Target, the sulfur carrier protein ThiS from the PVC group: MPKVILNGKETEFAEGENLQSFLRSRKPGVKNLIIEWNGKILTEKDPLETFTLKDGDTLNLFSMVGGG

Starting nanobody (VHH): QVQLVESGGGLVQAGGSLRLSCAASGRTSDIAAIGWFRQAPGKEREIVGAILWSHDFPYYADSVRGRVTISRDYAQNTVYLQMNSLKPEDTAVYYCAAYEPKRGVITIDIDDADYWGQGTQVTVSS

Predicted structure:
């Protein structure tokens, strides 16, 4: 099974799965999500369904949930 | 361990500008993000903005509506908060906070900060 490094933890994903599908199953309801994917900064405004995950990709997830 | 030291605070007249610094030392490889917060007398501490440590990608709270800029100096392990068009309402103690890499979403808020600086006082006179 292919794997990504999600916040430092190996996590399996379906071959050919896109970033939107992957995140939806794992991070529902998170607001103001900032995604660092292989050093690239993405937000929920980016077309996440167009980014296909590859074995060994890195993902770091941040949220600005404070009141503002 | 990471130590954070804020500086650059002081007394400034309304309409003026200040640049605050947050100098990081120690195991700075343990920093994923830096947040700036402020606390006015009698009020709750609130976010001003944040920046990711590895990238020049800052975020700003709506309350500062285009009057602040957060930047970083890689060589000095320092994050800056440039404040312009200061108002008496900006009078507060300003704090920086550091967030370590985590297995899960790193939430940039008061409760999840791993390290805090001591704060620097900004006083804006009318």
């Amino acid at each position: 099974m292919p794997k990504v490094i999600l916040n430092g933890k190996e996590t399996e994903f379906a071959e050919g799965e896109n970033l939107q599908s992957f995140l939806r199953s794992r991070k529902p309801g998170v607001k103001n999500l900032i995604i660092e994917w292989n050093g690239k900064i993405l937000t929920e405004k980016d077309p996440l369904e167009t980014f296909t995950l590859k074995d060994g990709d890195t993902l770091n997830l941040f949220s600005m949930v404070g009141g503002g | 361990q990471v130590q954070l030291v804020e500086s650059g605070g002081g007394l400034v007249q309304a309409g003026g500008s200040l640049r605050l610094s947050c100098a990081a030392s120690g195991r700075t490889s343990d920093i994923a993000a830096i947040g700036w917060f402020r606390q006015a007398p009698g009020k709750e501490r609130e976010i001003v903005g944040a920046i990711l440590w590895s990238h020049d990608f800052p975020y700003y709270a709506d309350s500062v509506r285009g009057r602040v800029t957060i930047s970083r100096d890689y060589a000095q392990n320092t994050v800056y908060l440039q404040m312009n068009s200061l108002k008496p309402e900006d009078t507060a103690v300003y704090y920086c906070a550091a967030y370590e890499p985590k297995r899960g979403v790193i939430t940039i808020d008061i409760d999840d900060a791993d390290y805090w600086g001591q704060g620097t006082q900004v006083t804006v006179s009318s």

The site centres on the target strand from Leu61 to Val65. The binder's CDR3 pairs with it through backbone hydrogen bonds and reaches target Asn7 and Lys27, while CDR2 covers target Ile34, Ile41, Phe62 and Met64. All structures and binding outcomes here are computed predictions, not measurements. Numbering runs sequentially along each chain, without an antibody scheme. Mutated residues belong to the binder and their contact partners to the target. Each variant derives from the parent sequence, the best design so far, which changes only where stated.

Ile106→Lys + Thr107→His alters two CDR3 residues. Ile106 lies against Phe62 and pairs with the Leu61 and Ser63 backbone, and Thr107 touches Val65. The predicted binding call is a loss. The variant cannot be placed reliably, possibly because lysine brings a charge onto a nonpolar surface.

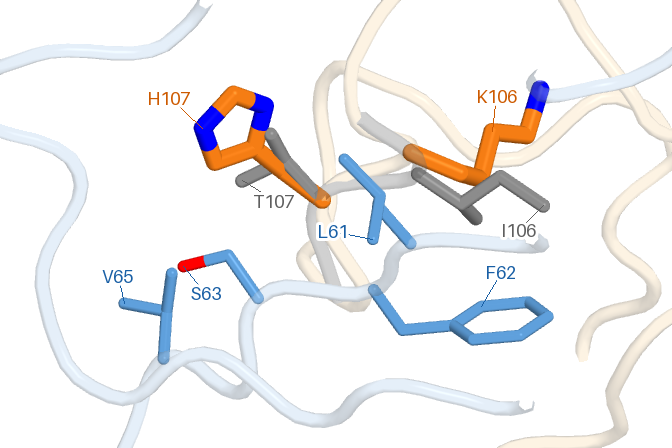
Ile106→Lys + Thr107→His near target Leu61, Phe62, Ser63 and Val65, with old side chains gray, new ones orange and target residues blue. Here and below, any dashes link polar atoms that lie close in one sampled model; the text counts only contacts that most of the models share.

Leu52→Ala + Tyr59→Ser + Ile106→Val changes two residues touching Phe62, along with Tyr59, which covers Ile34 and Met64. In the model, this seems to hurt binding. No dependable pose emerges, and shortening all three side chains probably removes too much hydrophobic contact.

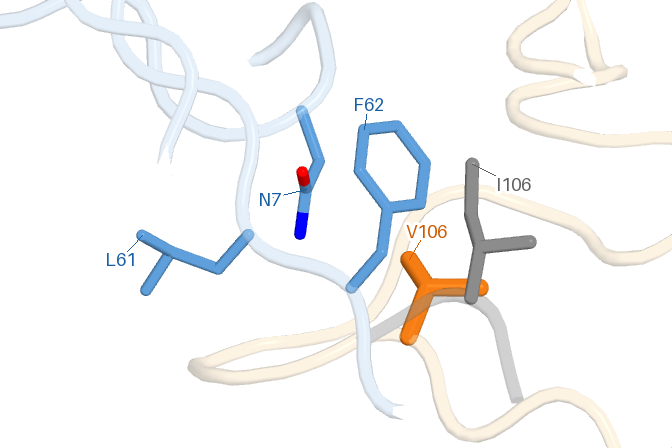
Ile106→Val near target Asn7, Leu61 and Phe62.

In Leu52→Ile + Asp109→Ser, the leucine touches Phe62 and the aspartate has no stable partner. The variant is predicted to bind about as well as its parent. Ile52 keeps Phe62 and Ser109 grazes Val65, suggesting that a similarly sized aliphatic residue can serve at 52.

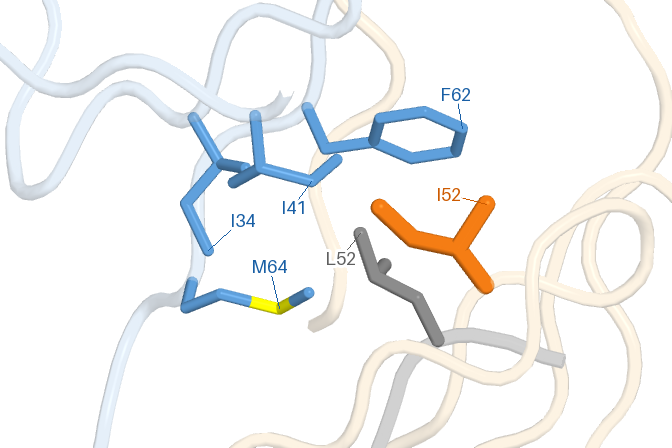
Leu52→Ile near target Ile34, Ile41, Phe62 and Met64.

Phe57→Met + Gly104→His + Val105→Tyr spans two loops. Phe57 rests on Ile34 and Ile41, the Gly104 backbone bonds to Asn7, and Val105 sits among Lys27, Leu61, Phe62 and Ser63. If these mutations are introduced, binding is expected to weaken. The pose becomes uncertain; tyrosine may be too large for the space valine occupies.

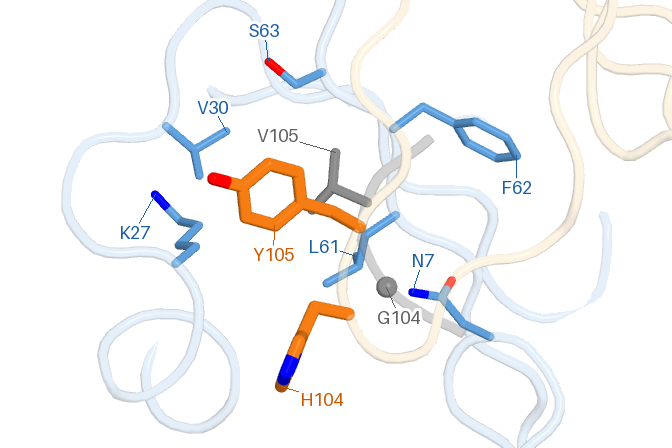
Val105→Tyr + Gly104→His near target Asn7, Lys27, Val30 and Leu61 to Ser63.

Arg103→Lys + Val105→Leu + Ile106→Glu replaces an arginine that brushes Asn7 and Lys9 and two residues lying along Leu61 to Ser63. The computed call is a large loss. No reliable pose remains, and a carboxylate beside target Phe62 is a plausible cause, though not an isolated one.

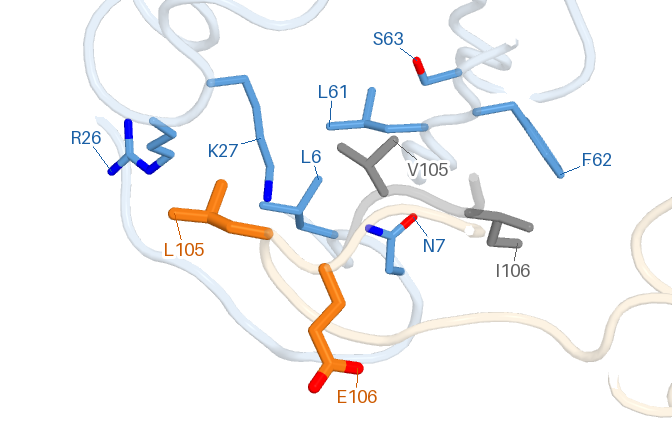
Val105→Leu + Ile106→Glu, laid onto the parent's pose, near target Asn7, Lys27 and Leu61 to Ser63.

Phe57→Tyr + Gly104→Asp + Ile110→Val changes the ring on Ile34 and Ile41, the glycine bonded to Asn7, and a residue without steady contact. This seems to help predicted binding, and the variant becomes the parent sequence. Tyr57 keeps both isoleucines, while Asp104 keeps the backbone bond and adds contact with Lys27. An acid may suit that lysine's surroundings, but the three contributions are not separated.

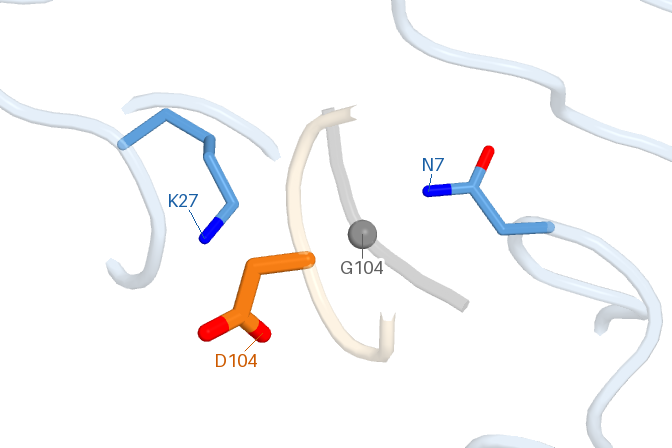
Gly104→Asp near target Asn7 and Lys27.

In Val105→Ile + Thr107→Ile, the valine touches Lys27, Val30 and Leu61 to Ser63, and the threonine touches Val65. The modelled interface binds much as before. Ile105 keeps all but Lys27, Ile107 only skims Ser63 and Val65, and binder His55 loses its hydrogen bond to Glu36. Both positions appear to tolerate a larger β-branched residue.

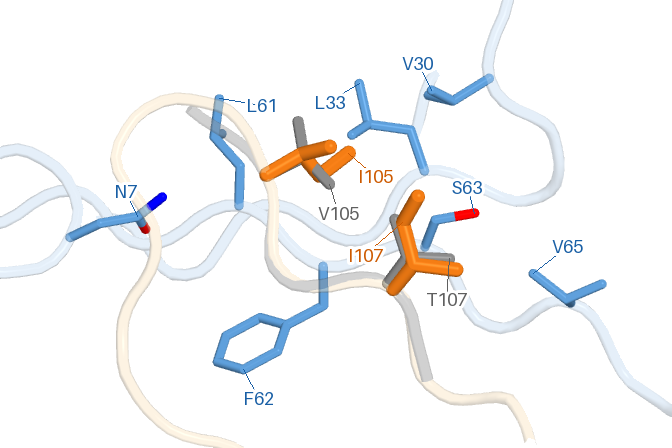
Val105→Ile + Thr107→Ile near target Val30, Leu33, Leu61 to Ser63 and Val65.

Arg103→Gly + Val105→Ile pairs the same valine mutation with removal of an arginine that grazes Leu6 and Asn7. With these introduced, binding is predicted to improve greatly, giving a new parent sequence. The Gly103 backbone bonds to Asn7 and binder Ile108 gains a backbone bond with Gly66, although binder Ala50 leaves Met64. Since Ile105 brings no gain alongside Ile107, glycine is the likelier contributor, perhaps by letting the loop settle closer.

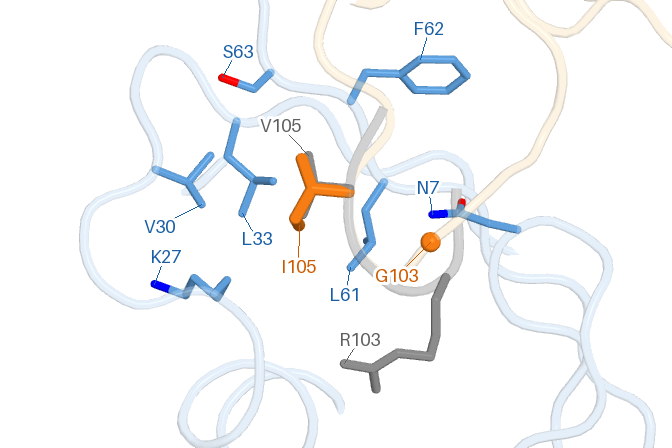
Arg103→Gly + Val105→Ile near target Asn7, Lys27, Val30, Leu33 and Leu61 to Ser63.

His55→Val + Ile105→Val + Thr107→Glu replaces a histidine hydrogen-bonded to Glu36 and Gly39, the isoleucine between Val30 and the strand, and the threonine on Val65. The predicted call is essentially no change. Val55 touches Glu36, Gly39 and Ile41 without hydrogen bonds, Val105 adds Pro28, Glu107 brushes Ser63, and contacts with target Gly66 lapse. The histidine's hydrogen bonds therefore look dispensable.

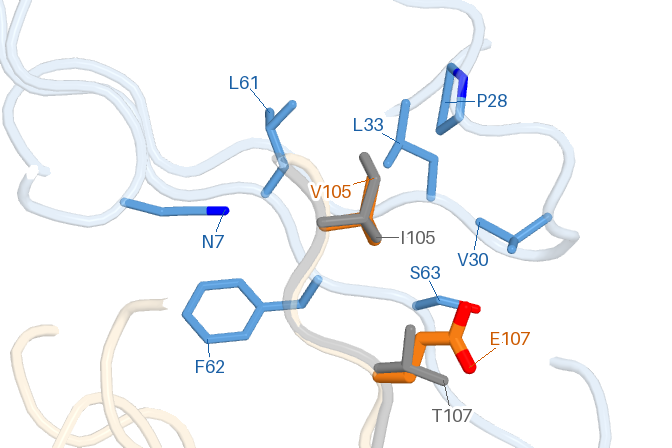
Ile105→Val + Thr107→Glu near target Pro28, Val30 and Leu61 to Ser63.

Ala33→Leu + Tyr59→Phe + Asp104→Leu alters residues touching Phe62, Met64, and Leu6 and Asn7, respectively. This seems to hurt modelled binding severely. Leu33 keeps Phe62, Phe59 covers Ile34 and Met64, and Leu104 trades Leu6 for Lys27, while binder Ala32 and Tyr57 lose Phe62 and Ile34, respectively. These mixed shifts do not explain so large a loss.

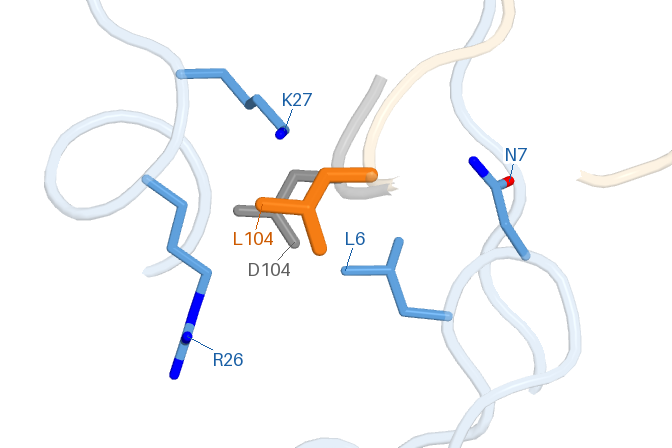
Asp104→Leu near target Leu6, Asn7, Arg26 and Lys27.

In Tyr57→Pro + Tyr59→Lys + Ile106→Leu, the tyrosines cover Ile34, Ile41 and Met64, and the strand-paired isoleucine touches Asn7 and Phe62. The variant is predicted to bind far worse. It has no trustworthy pose, plausibly because both rings leave the hydrophobic patch and proline distorts CDR2.

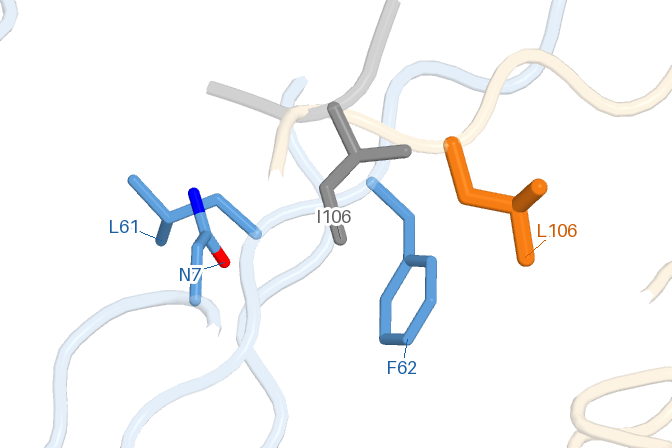
Ile106→Leu near target Asn7, Leu61 and Phe62.

Leu52→Ile + Tyr57→Ala + Lys102→Gln changes the leucine on Phe62, the ring on Ile34 and Ile41, and a lysine whose backbone bonds to Asn7. If these are introduced, binding is expected to weaken sharply. Ile52 touches Ile41 and Phe62, but Ala57 has no stable partner, Gln102 hardly reaches Asn7, and the backbone bond to target Gly66 disappears. Because Ile52 is tolerated in an earlier variant, the missing ring is the leading suspect.

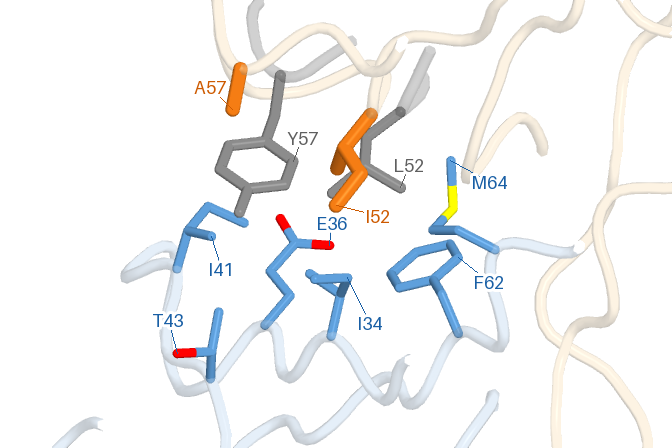
Leu52→Ile + Tyr57→Ala near target Ile34, Ile41, Phe62 and Met64.

Ala32→Gly + Tyr59→Ser + Gly103→Tyr affects contacts with Phe62, Met64 and Asn7, respectively. The computed call is a large loss. Gly32 and Tyr103 only graze their partners, and although Ser59 still touches Met64, binder Ile108 no longer does. A new salt bridge from binder Asp104 to Lys27 apparently cannot offset thinner packing and the lost backbone bond at 103.

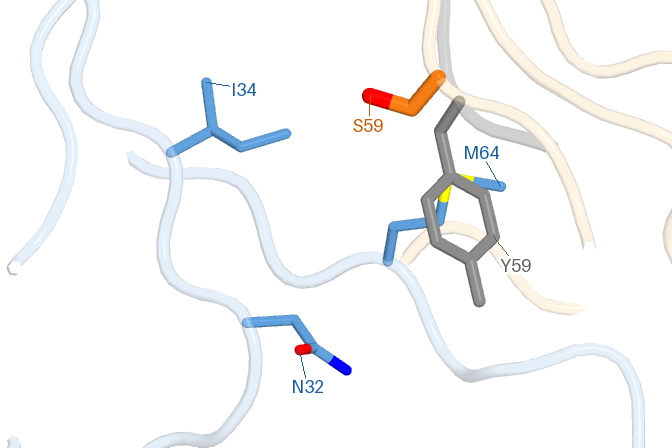
Tyr59→Ser near target Asn32, Ile34 and Met64.

Ile106→Phe + Ile108→Leu + Asp109→Ala replaces both strand-paired isoleucines, which cover Phe62 and Met64, and an aspartate that brushes Gly66. This seems to hurt predicted binding badly. The binder cannot be placed with confidence, perhaps because β-branched residues help hold CDR3 in the extended shape that pairing requires.

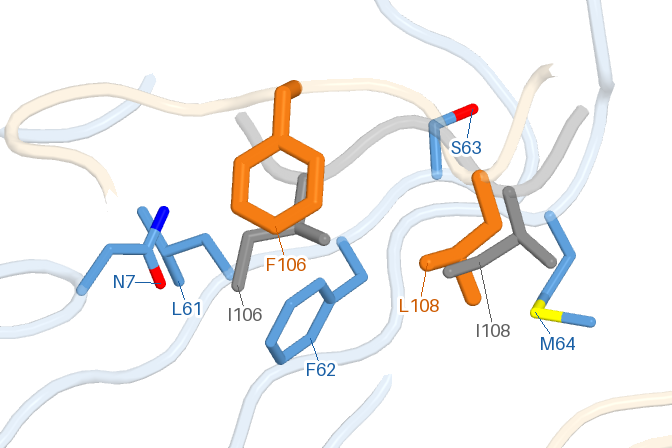
Ile106→Phe + Ile108→Leu near target Asn7 and Leu61 to Met64.

In Ala32→Ser + Asp56→Gly + Thr107→Ile, the alanine touches Phe62, the aspartate has no steady contact, and the threonine touches Val65. The variant is predicted to bind better and becomes the parent sequence. Ser32 keeps Phe62, Gly56 has no partner, and Ile107 skims Val30, Ser63 and Val65. Elsewhere in the binder, Ile108 gains a backbone bond with Val65, Ile105 reaches Leu33 and Ala50 regains Met64, while His55 leaves Glu36. The benefit may come from a slight reseating of the whole interface.

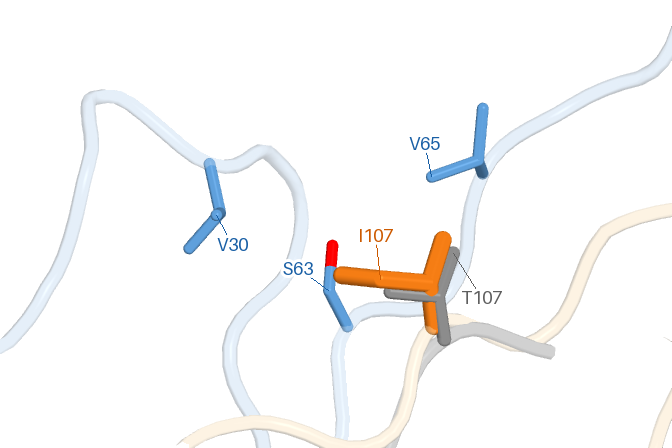
Thr107→Ile near target Val30, Ser63 and Val65.

Ser32→Arg + Lys102→Asn + Ile105→Gly changes the serine on Phe62, a lysine grazing Asn7, and the isoleucine enclosed by Lys27, Val30, Leu33 and Leu61 to Ser63. With these introduced, binding is expected to weaken greatly. All three new residues make only marginal contact, and binder Asp104 loses Leu6 and Asn7. Emptying the pocket around 105 probably accounts for much of the loss.

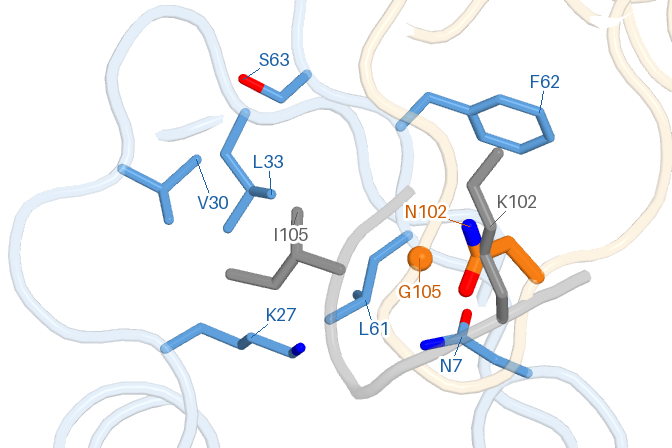
Ile105→Gly + Lys102→Asn near target Asn7, Lys27, Val30, Leu33 and Leu61 to Ser63.

In Leu52→Phe + His55→Trp, the leucine lies on Phe62, and the histidine touches Ile41 and bonds to the Gly39 backbone. The predicted call is a large loss. Phe52 contacts Asn60 and Phe62, and Trp55 spreads over Asn38, Gly39, Thr58 and Asn60, but binder Ser32 and Ala33 both lose Phe62. The larger rings may crowd CDR1 away from it.

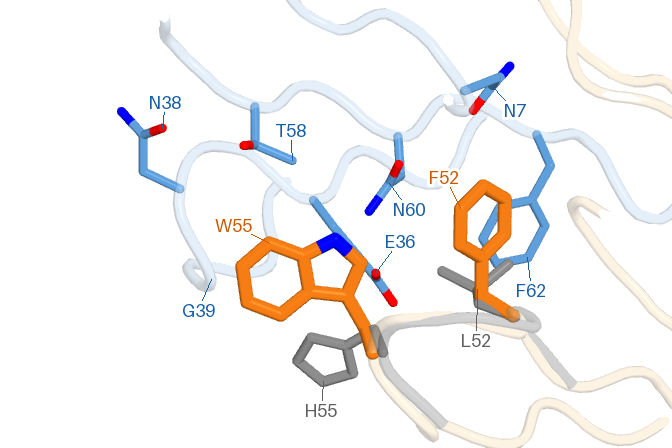
Leu52→Phe + His55→Trp, with the old binder laid onto the new pose, near target Asn38, Gly39, Thr58, Asn60 and Phe62.

Ala50→Arg + Ile108→Phe alters two residues touching Met64, the second also paired with the Ser63 and Val65 backbone. In the model, this seems to hurt binding severely. No reliable pose results, suggesting too little room around the methionine for both bulky replacements.

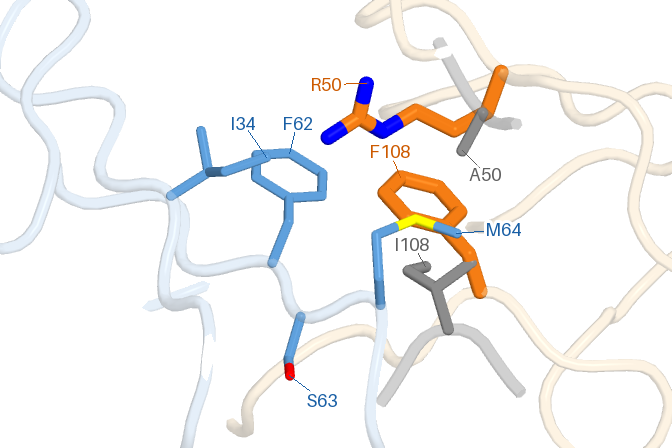
Ala50→Arg + Ile108→Phe near target Ile34, Phe62, Ser63 and Met64.

The best design carries Ala32→Ser + Asp56→Gly + Phe57→Tyr + Arg103→Gly + Gly104→Asp + Val105→Ile + Thr107→Ile + Ile110→Val. Its interface is confidently modelled, and it is predicted to bind far better than the starting nanobody.

Its sequence is: QVQLVESGGGLVQAGGSLRLSCAASGRTSDISAIGWFRQAPGKEREIVGAILWSHGYPYYADSVRGRVTISRDYAQNTVYLQMNSLKPEDTAVYYCAAYEPKGDIIIIDVDDADYWGQGTQVTVSS

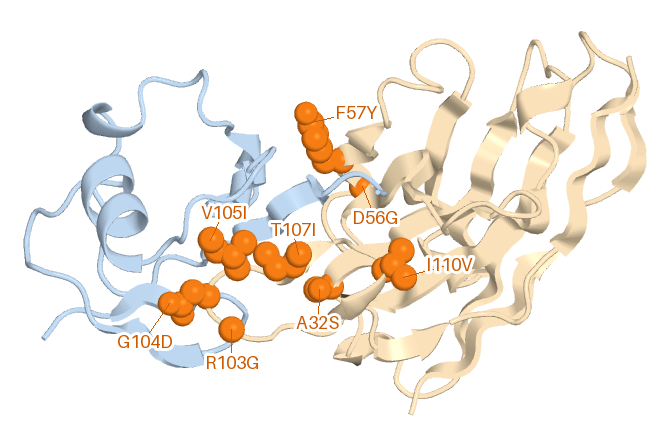
The whole final complex, with the target pale blue, the binder pale orange and side chains that differ from the start as orange spheres.

The predictions favor a binder whose CDR3 pairs with the target strand from Leu61 to Val65, with isoleucines at binder 106 and 108 covering target Phe62 and Met64. They favor valine or isoleucine at binder 105, in the pocket beside target Val30 and Leu61, and binder Gly103 and Asp104 with their backbones bonded to target Asn7. In CDR2, they favor tyrosines at 57 and 59 over target Ile34, Ile41 and Met64, and leucine or isoleucine at 52. Small residues suit binder 32, 33 and 50, whereas 107 accepts varied chemistry and 55 accepts histidine or valine.

The predictions disfavor replacing binder Ile106, putting glycine or tyrosine at 105, stripping the rings from 57 and 59, and adding bulk or charge against target Phe62 and Met64. Because every variant combines mutations, each of these single-position preferences remains an inference.